User: The target is a C-type cytochrome from Pseudomonadota, possibly a single domain: MGNLAKGEALVTKGGPGKTIQCAFCHGADLKGLGPMPSIAGRSPSYMFRQLYDFQHGARTGEWSPLMAEVVANLDEQDLLAIVAYLASRDP

The starting minibinder is: PIEDLFETKKGQKIMMKVLRVMIELRKVVRANGGKMSMKKYARVARRLLDKYLTKDEKKILKAKIKDEPVNSEYLRAVVLALQ

Backbone model:
Amino acid sequence: MGNLAKGEALVTKGGPGKTIQCAFCHGADLKGLGPMPSIAGRSPSYMFRQLYDFQHGARTGEWSPLMAEVVANLDEQDLLAIVAYLASRDP
Amino acid sequence: PIEDLFETKKGQKIMMKVLRVMIELRKVVRANGGKMSMKKYARVARRLLDKYLTKDEKKILKAKIKDEPVNSEYLRAVVLALQ
Repeated sequence: MGNLAKGEALVTKGGPGKTIQCAFCHGADLKGLGPMPSIAGRSPSYMFRQLYDFQHGARTGEWSPLMAEVVANLDEQDLLAIVAYLASRDP
Repeated sequence: PIEDLFETKKGQKIMMKVLRVMIELRKVVRANGGKMSMKKYARVARRLLDKYLTKDEKKILKAKIKDEPVNSEYLRAVVLALQ
């Protein structure tokens, strides 16, 4: 299974027990909704750092505890797949 | 559309509660070995929605979620629970 296919599945469908699909809060085009920032087409290294920081409690803000829970069960290969897919999206 | 809820503070509070419901659904699925029937998903989702949302908030959510693409088991369960 390719990295982009895994990323697409996680971002758009979430998978049972793994995560909640990113598109639910960030929009179907991943360009953001209200306080939920755009994540389409962003740098993979930047996005990986942001997700890692959420997982390890390094982020603050009203939505940070929920986002931390959303990404809590993702392993490194999941994060790499997600950020690759996000980078492939039109910003 | 559900996207409208993110534009107001009231709608954002509703969406925080919905996200909590979906997170708790995920925890139940993990406790059941990663598999649950859609009937069980919907039953758990209804209990969680009743726990975290008021009657008025559920009415608002139902109106906004009806056109949402049902492309995940969690979202499908929430939609069915609001019927």

Where do they meet?

Reply: The binder lies across a hydrophobic target patch of Ile20, Phe24, Cys25, Leu33, Trp63 and Leu66, flanked by Glu69 and the loop around Gly17. Its second helix supplies most contacts, helped by the first and fifth. All structures and binding changes here are computed, not measured. Each variant changes the binder and is compared with the parent sequence, the best design so far.

User: What does p.Val29Thr do?

Reply: Val29 grazes target Pro16 and Gly17. Predicted affinity is about the same, so the parent sequence stays. Thr29 makes no steady contact, suggesting this edge position contributes little.

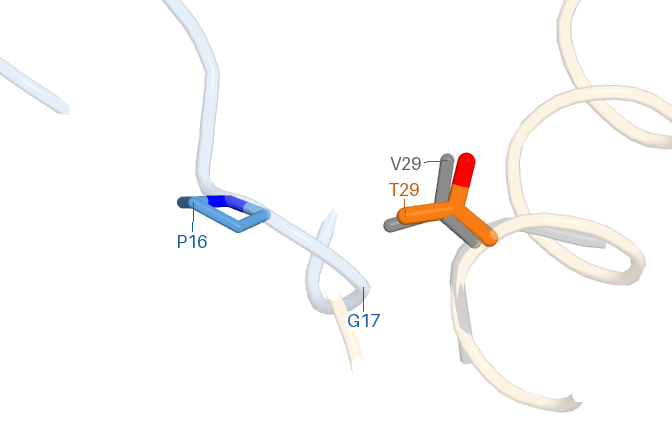
Close-up of p.Val29Thr near target Pro16 and Gly17, with the old side chain gray, the new one orange and target residues blue. Throughout, dashed lines are the polar contacts of just the one model drawn; the text goes by what most predictions agree on, which may be fewer bonds.

User: And p.Glu3Asp?

Reply: Glu3 rests against target Leu33. The predicted effect is positive, making this the parent sequence. Asp3 keeps the same charge and partner on a shorter side chain, so the contacts leave the gain unexplained.

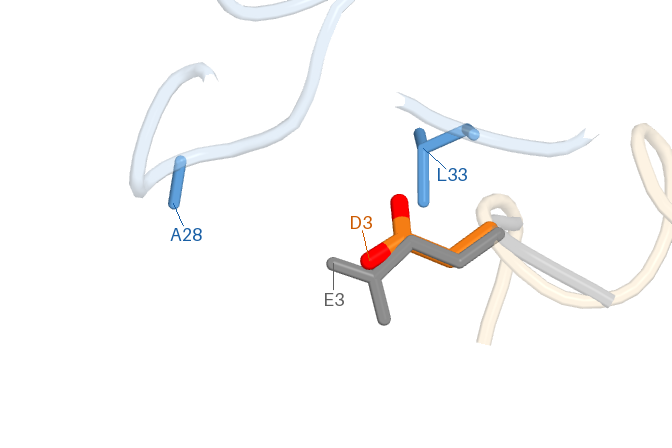
The change p.Glu3Asp beside target Ala28 and Leu33.

User: What about p.Ile23Val with p.Glu73Lys?

Reply: Ile23 packs against target Leu66, Glu69 and Val70, while Glu73 skims target Gly17. The modelled interface deteriorates sharply, and the pair is dropped. No reliable pose emerges; reduced packing, the charge reversal or both could be responsible.

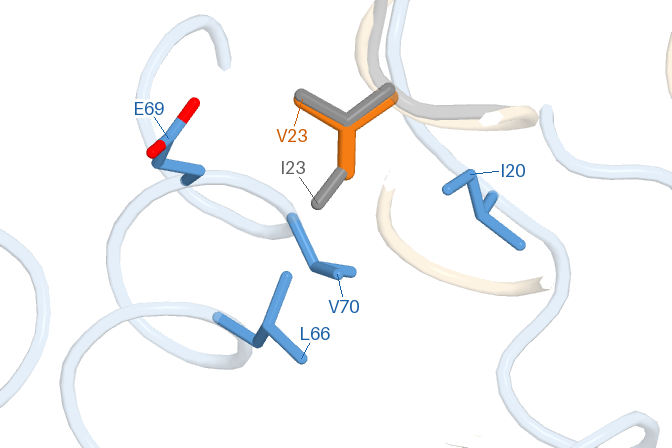
The change p.Ile23Val among target Ile20, Leu66, Glu69 and Val70.

User: How does p.Arg20Asp with p.Met22Gln fare?

Reply: Arg20 touches target Leu66 and forms a salt bridge with target Glu69; Met22 covers target Ile20 and Phe24. Predicted affinity is far lower, so neither change stays. The placement is uncertain, but an acid facing an acid and an amide facing hydrophobic residues are both plausible liabilities.

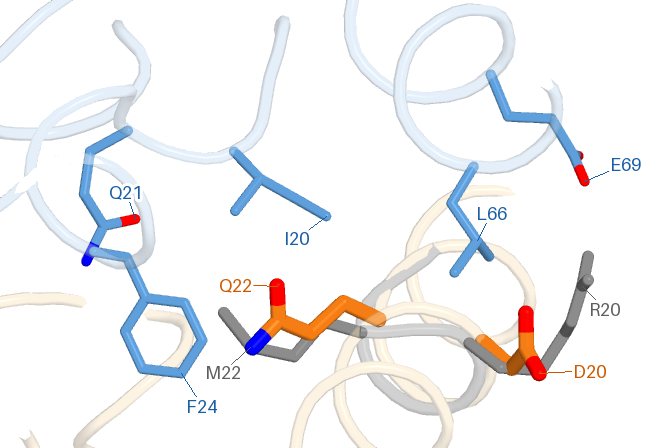
The changes p.Arg20Asp and p.Met22Gln, overlaid on the parent sequence's pose, near target Ile20, Phe24 and Glu69.

User: What happens with p.Leu19Ile?

Reply: Leu19, in the middle of the second helix, meets target Ile20, Cys25, Leu66 and Val70. The modelled interface improves, and the change is kept. Ile19 retains target Cys25 and Leu66 but trades the others for Trp63. Branching nearer the backbone may fit this hydrophobic surface better.

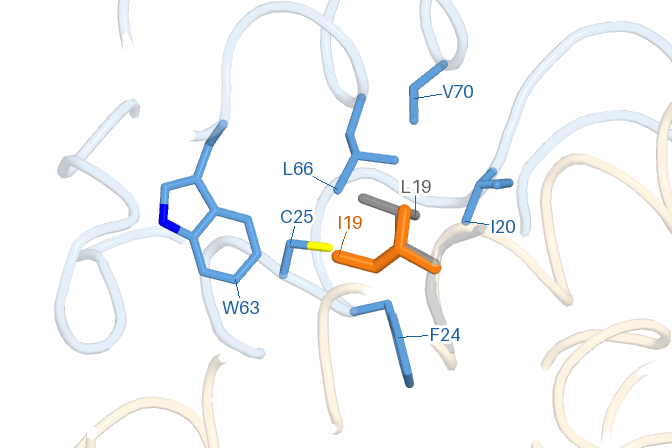
The change p.Leu19Ile amid target Ile20, Cys25, Trp63, Leu66 and Val70.

User: And p.Phe6Val with p.Tyr74Asn?

Reply: Phe6 spans target Cys25, Leu33, Met36 and Trp63. Tyr74 lies on target Ile20 and hydrogen-bonds to the target backbone at Gly15 and Gly17. The predicted effect is strongly negative, and both are discarded. Val6 reaches only target Leu33, and Asn74 just brushes target Ile20 and Gln21. Lost packing at either position could be the cause.

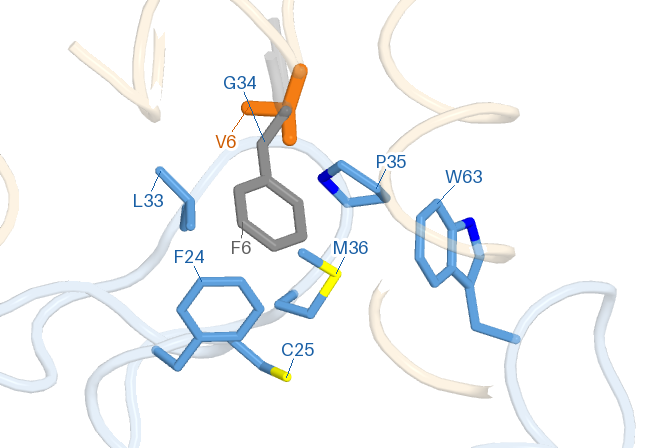
The change p.Phe6Val facing target Cys25, Leu33, Met36 and Trp63.

User: What about p.Gly34Ile?

Reply: Gly34, in a binder loop, hardly reaches target Pro16. Predicted affinity holds level, and the parent sequence stands. Ile34 finds no stable partner, so its bulk probably goes unused.

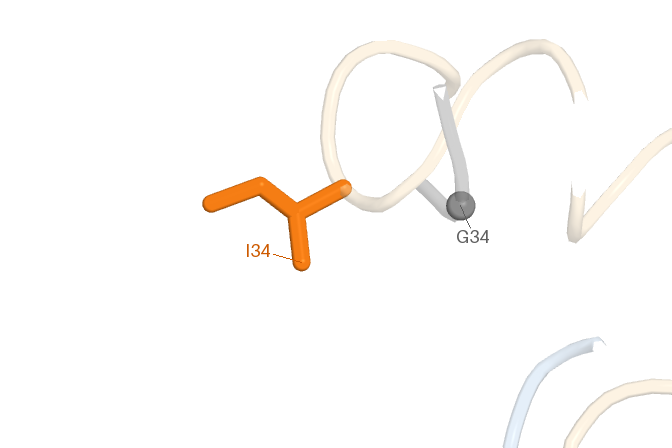
The change p.Gly34Ile, with the old binder overlaid on the new pose and no target residue close enough to draw.

User: And p.Glu7Asp?

Reply: Glu7 lightly touches target Leu33 and Gly34. The predicted effect is neutral, so Glu7 remains. Asp7 only grazes target Gly34; there was apparently little to lose.

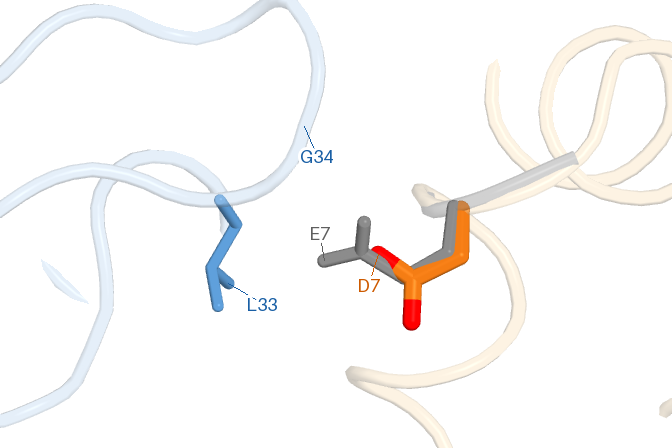
The change p.Glu7Asp near target Leu33 and Gly34.

User: What comes of p.Asp3Phe with p.Ile23Val?

Reply: Asp3 touches target Leu33, and Ile23 now meets target Ile20, Glu69 and Val70. The modelled interface is about as good as before, and neither is adopted. Phe3 adds target Cys25, His26, Gly27 and Gly32, while Val23 loses target Val70. These effects may cancel, or both may be small.

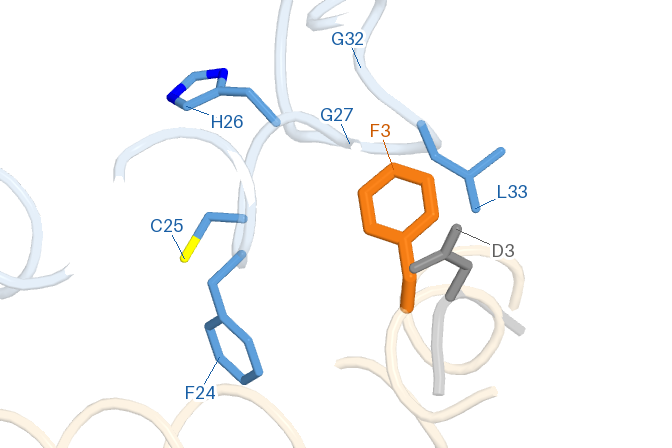
The change p.Asp3Phe beside target Cys25, His26, Gly27, Gly32 and Leu33.

User: How about p.Val18Ala?

Reply: Val18 sits against target Phe24. Predicted affinity is much lower, so valine stays. Ala18 has no lasting contact, probably leaving a gap beside the ring. Even a small contact can matter greatly.

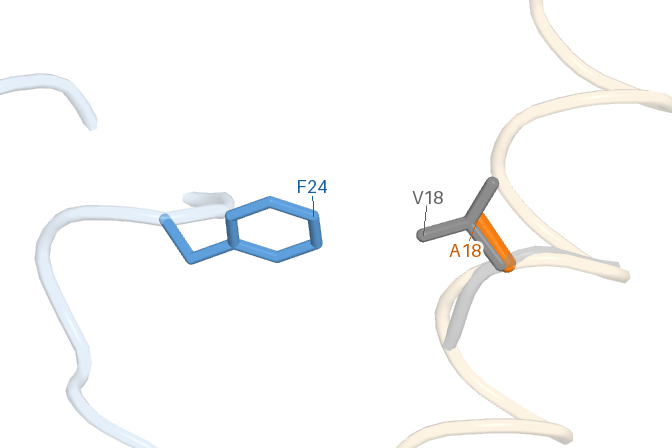
The change p.Val18Ala next to target Phe24.

User: And p.Asn71Ser?

Reply: Asn71, in a binder loop, skims target Thr12, Lys13 and Gln21. Predicted affinity is essentially unchanged, as is the parent sequence. Ser71 hydrogen-bonds to target Gln21, but such a bond may merely replace one with water.

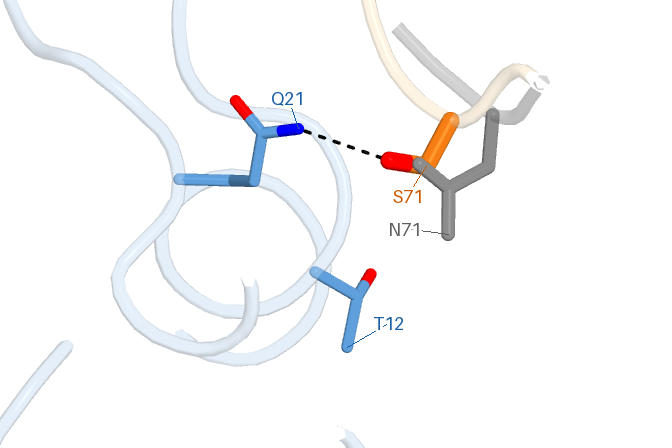
The change p.Asn71Ser near target Thr12 and Gln21.

User: What does p.Tyr74Leu do?

Reply: Tyr74 still has its hydrogen bonds to target Gly15 and Gly17 and its packing against target Ile20. Predicted affinity is higher, and leucine is carried forward. Leu74 only brushes target Thr19 and Ile20. Those hydrogen bonds seem dispensable, although the contacts do not explain the gain.

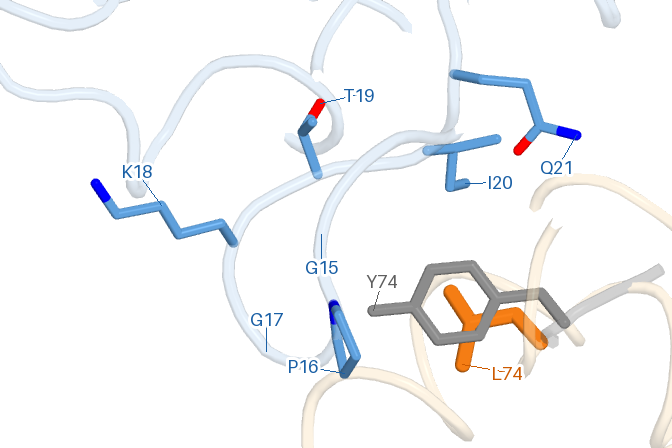
The change p.Tyr74Leu along the target loop from Gly15 to Gln21.

User: What about p.Arg30Thr?

Reply: Arg30 hydrogen-bonds to the backbone of target Gly17 and touches target Asn73. The predicted effect is negligible, so arginine remains. Thr30 preserves the hydrogen bond, suggesting that the long, charged side chain is optional.

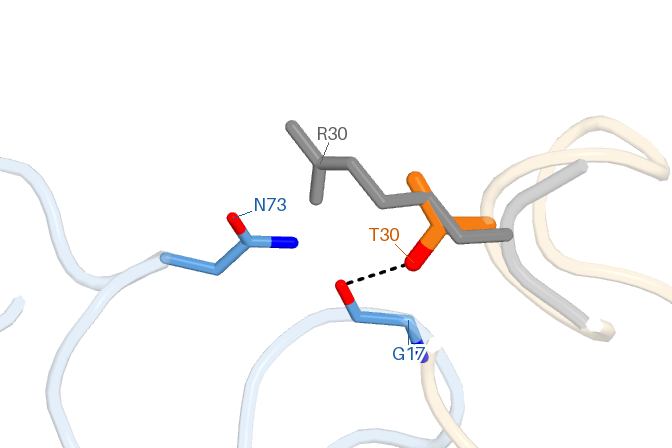
The change p.Arg30Thr near target Gly17 and Asn73.

User: And p.Met22Leu with p.Arg26Met?

Reply: Met22 packs against target Ile20 and Phe24. Arg26 runs along target Gly17, Lys18 and Thr19, hydrogen-bonding to the target backbone at Glu69 and Val70. The modelled interface improves, and both join the parent sequence. The packing partners persist, though the hydrogen bonds at position 26 go. Leucine's lower flexibility or the removal of a partly buried charge might help, but their shares cannot be separated.

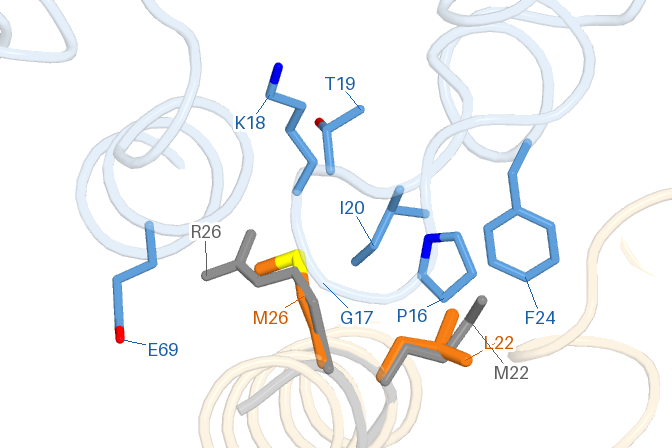
The changes p.Met22Leu and p.Arg26Met near target Gly17, Lys18, Thr19, Ile20 and Phe24.

User: How does p.Asp3Gln with p.Glu73Phe fare?

Reply: Asp3 contacts target Leu33, and Glu73 now rests on target Pro16. Together their predicted effect is positive, so both are retained. Gln3 also reaches target Phe24, and Phe73 stays on the proline. Uncharged side chains may suit these nonpolar partners, though neither change can be credited alone.

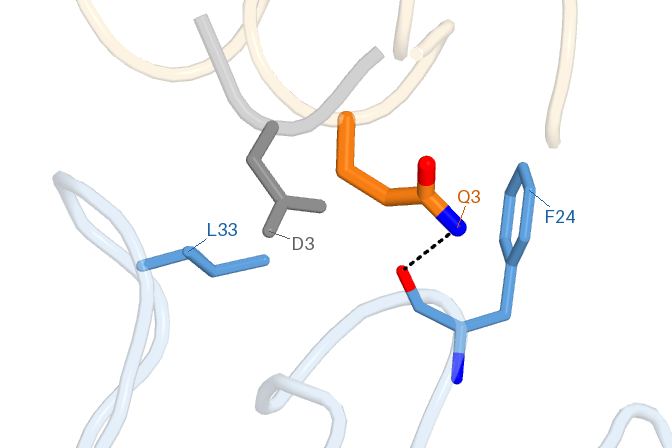
The change p.Asp3Gln beside target Phe24 and Leu33.

User: And p.Met26Leu?

Reply: Met26 lines target Gly17, Lys18 and Thr19. Predicted affinity scarcely moves, and methionine stays. Leu26 keeps the same partners, so either hydrophobic shape appears to serve.

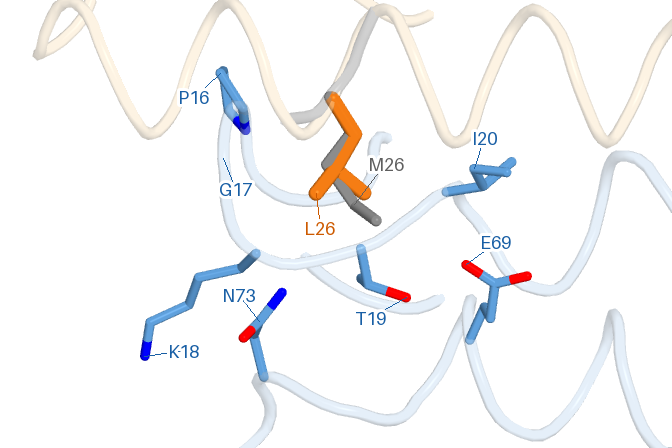
The change p.Met26Leu against target Gly17, Lys18 and Thr19.

User: What about p.Arg30Tyr with p.Leu74Phe?

Reply: Arg30 touches target Gly17 and Asn73, hydrogen-bonding to the glycine's backbone; Leu74 now meets target Pro16. The modelled interface deteriorates greatly, and the pair is set aside. Tyr30 keeps only packing on target Gly17. Phe74 stays on target Pro16, but binder Phe73 loses it. Crowding or the missing hydrogen bond could explain this.

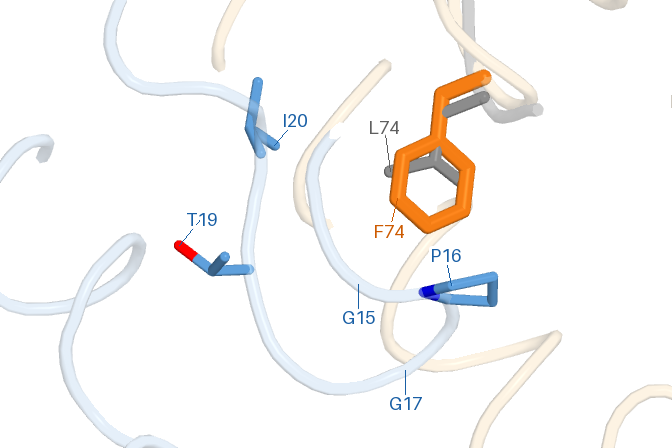
The change p.Leu74Phe near target Pro16, Gly17 and Ile20.

User: What happens with p.Met15Trp?

Reply: Met15 lies against target Phe24. Predicted affinity is far lower, and the parent sequence is retained. Trp15 adds target Leu33 and Trp63, but binder Phe6 loses target Cys25 and Met36, and binder Gln3 loses target Phe24. The bulky ring probably displaces well-seated neighbours.

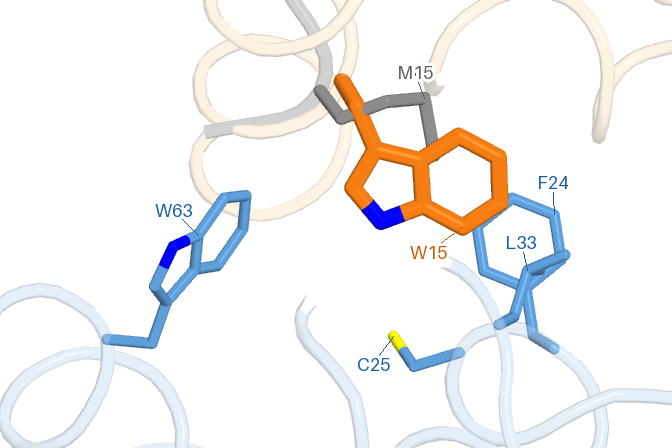
The change p.Met15Trp among target Phe24, Cys25, Leu33 and Trp63.

User: And p.Phe6Ile?

Reply: Phe6 contacts target Cys25, Leu33, Pro35, Met36 and Trp63. The predicted effect is negative, so phenylalanine stays. Ile6 misses target Cys25 and Met36, suggesting that this pocket needs the ring's reach as well as hydrophobicity.

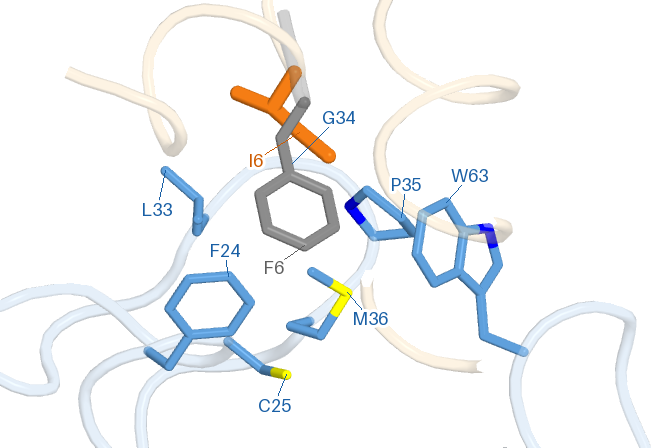
The change p.Phe6Ile facing target Cys25, Leu33, Pro35, Met36 and Trp63.

User: Which design is best overall?

Reply: Its predicted affinity is far higher than the starting design's, and its modelled pose is confident. It carries p.Glu3Gln, p.Leu19Ile, p.Met22Leu, p.Arg26Met, p.Glu73Phe and p.Tyr74Leu: PIQDLFETKKGQKIMMKVIRVLIELMKVVRANGGKMSMKKYARVARRLLDKYLTKDEKKILKAKIKDEPVNSFLLRAVVLALQ

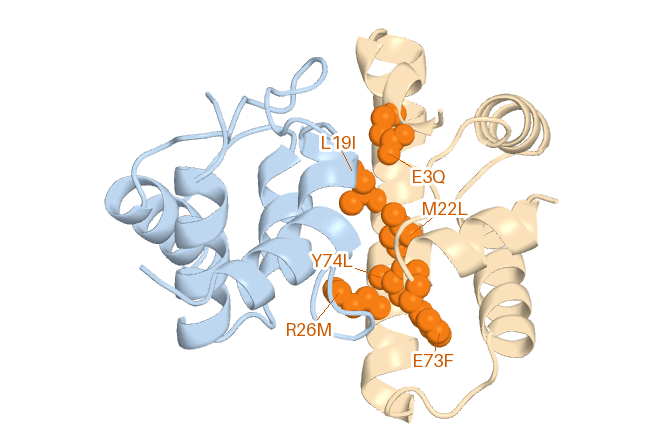
The final complex, with the target pale blue, the binder pale orange and side chains differing from the start as orange spheres.

User: What does this target want from a binder?

Reply: The predictions favor well-fitted hydrophobic side chains at the centre: binder Phe6 reaching target Cys25 and Met36, Ile19 against target Trp63 and Leu66, and Met15, Val18 and Leu22 around target Phe24. Along the target's Pro16 to Thr19 loop, they favor methionine or leucine at binder position 26 and leucine at 74. Binder Gln3 and Phe73 are supported only together, as are Leu22 and Met26. Binder Arg20 complements target Glu69, though its contribution is never isolated, and the individual changes at binder positions 7, 29, 34 and 71 matter little.

They disfavor shrinking binder Phe6 or Val18 and putting tryptophan at 15. Other combinations to avoid in the binder are Asp20 with Gln22, Val23 with Lys73, and Tyr30 with Phe74. Extra contacts or hydrogen bonds alone do not ensure higher predicted affinity; fit appears to count for more.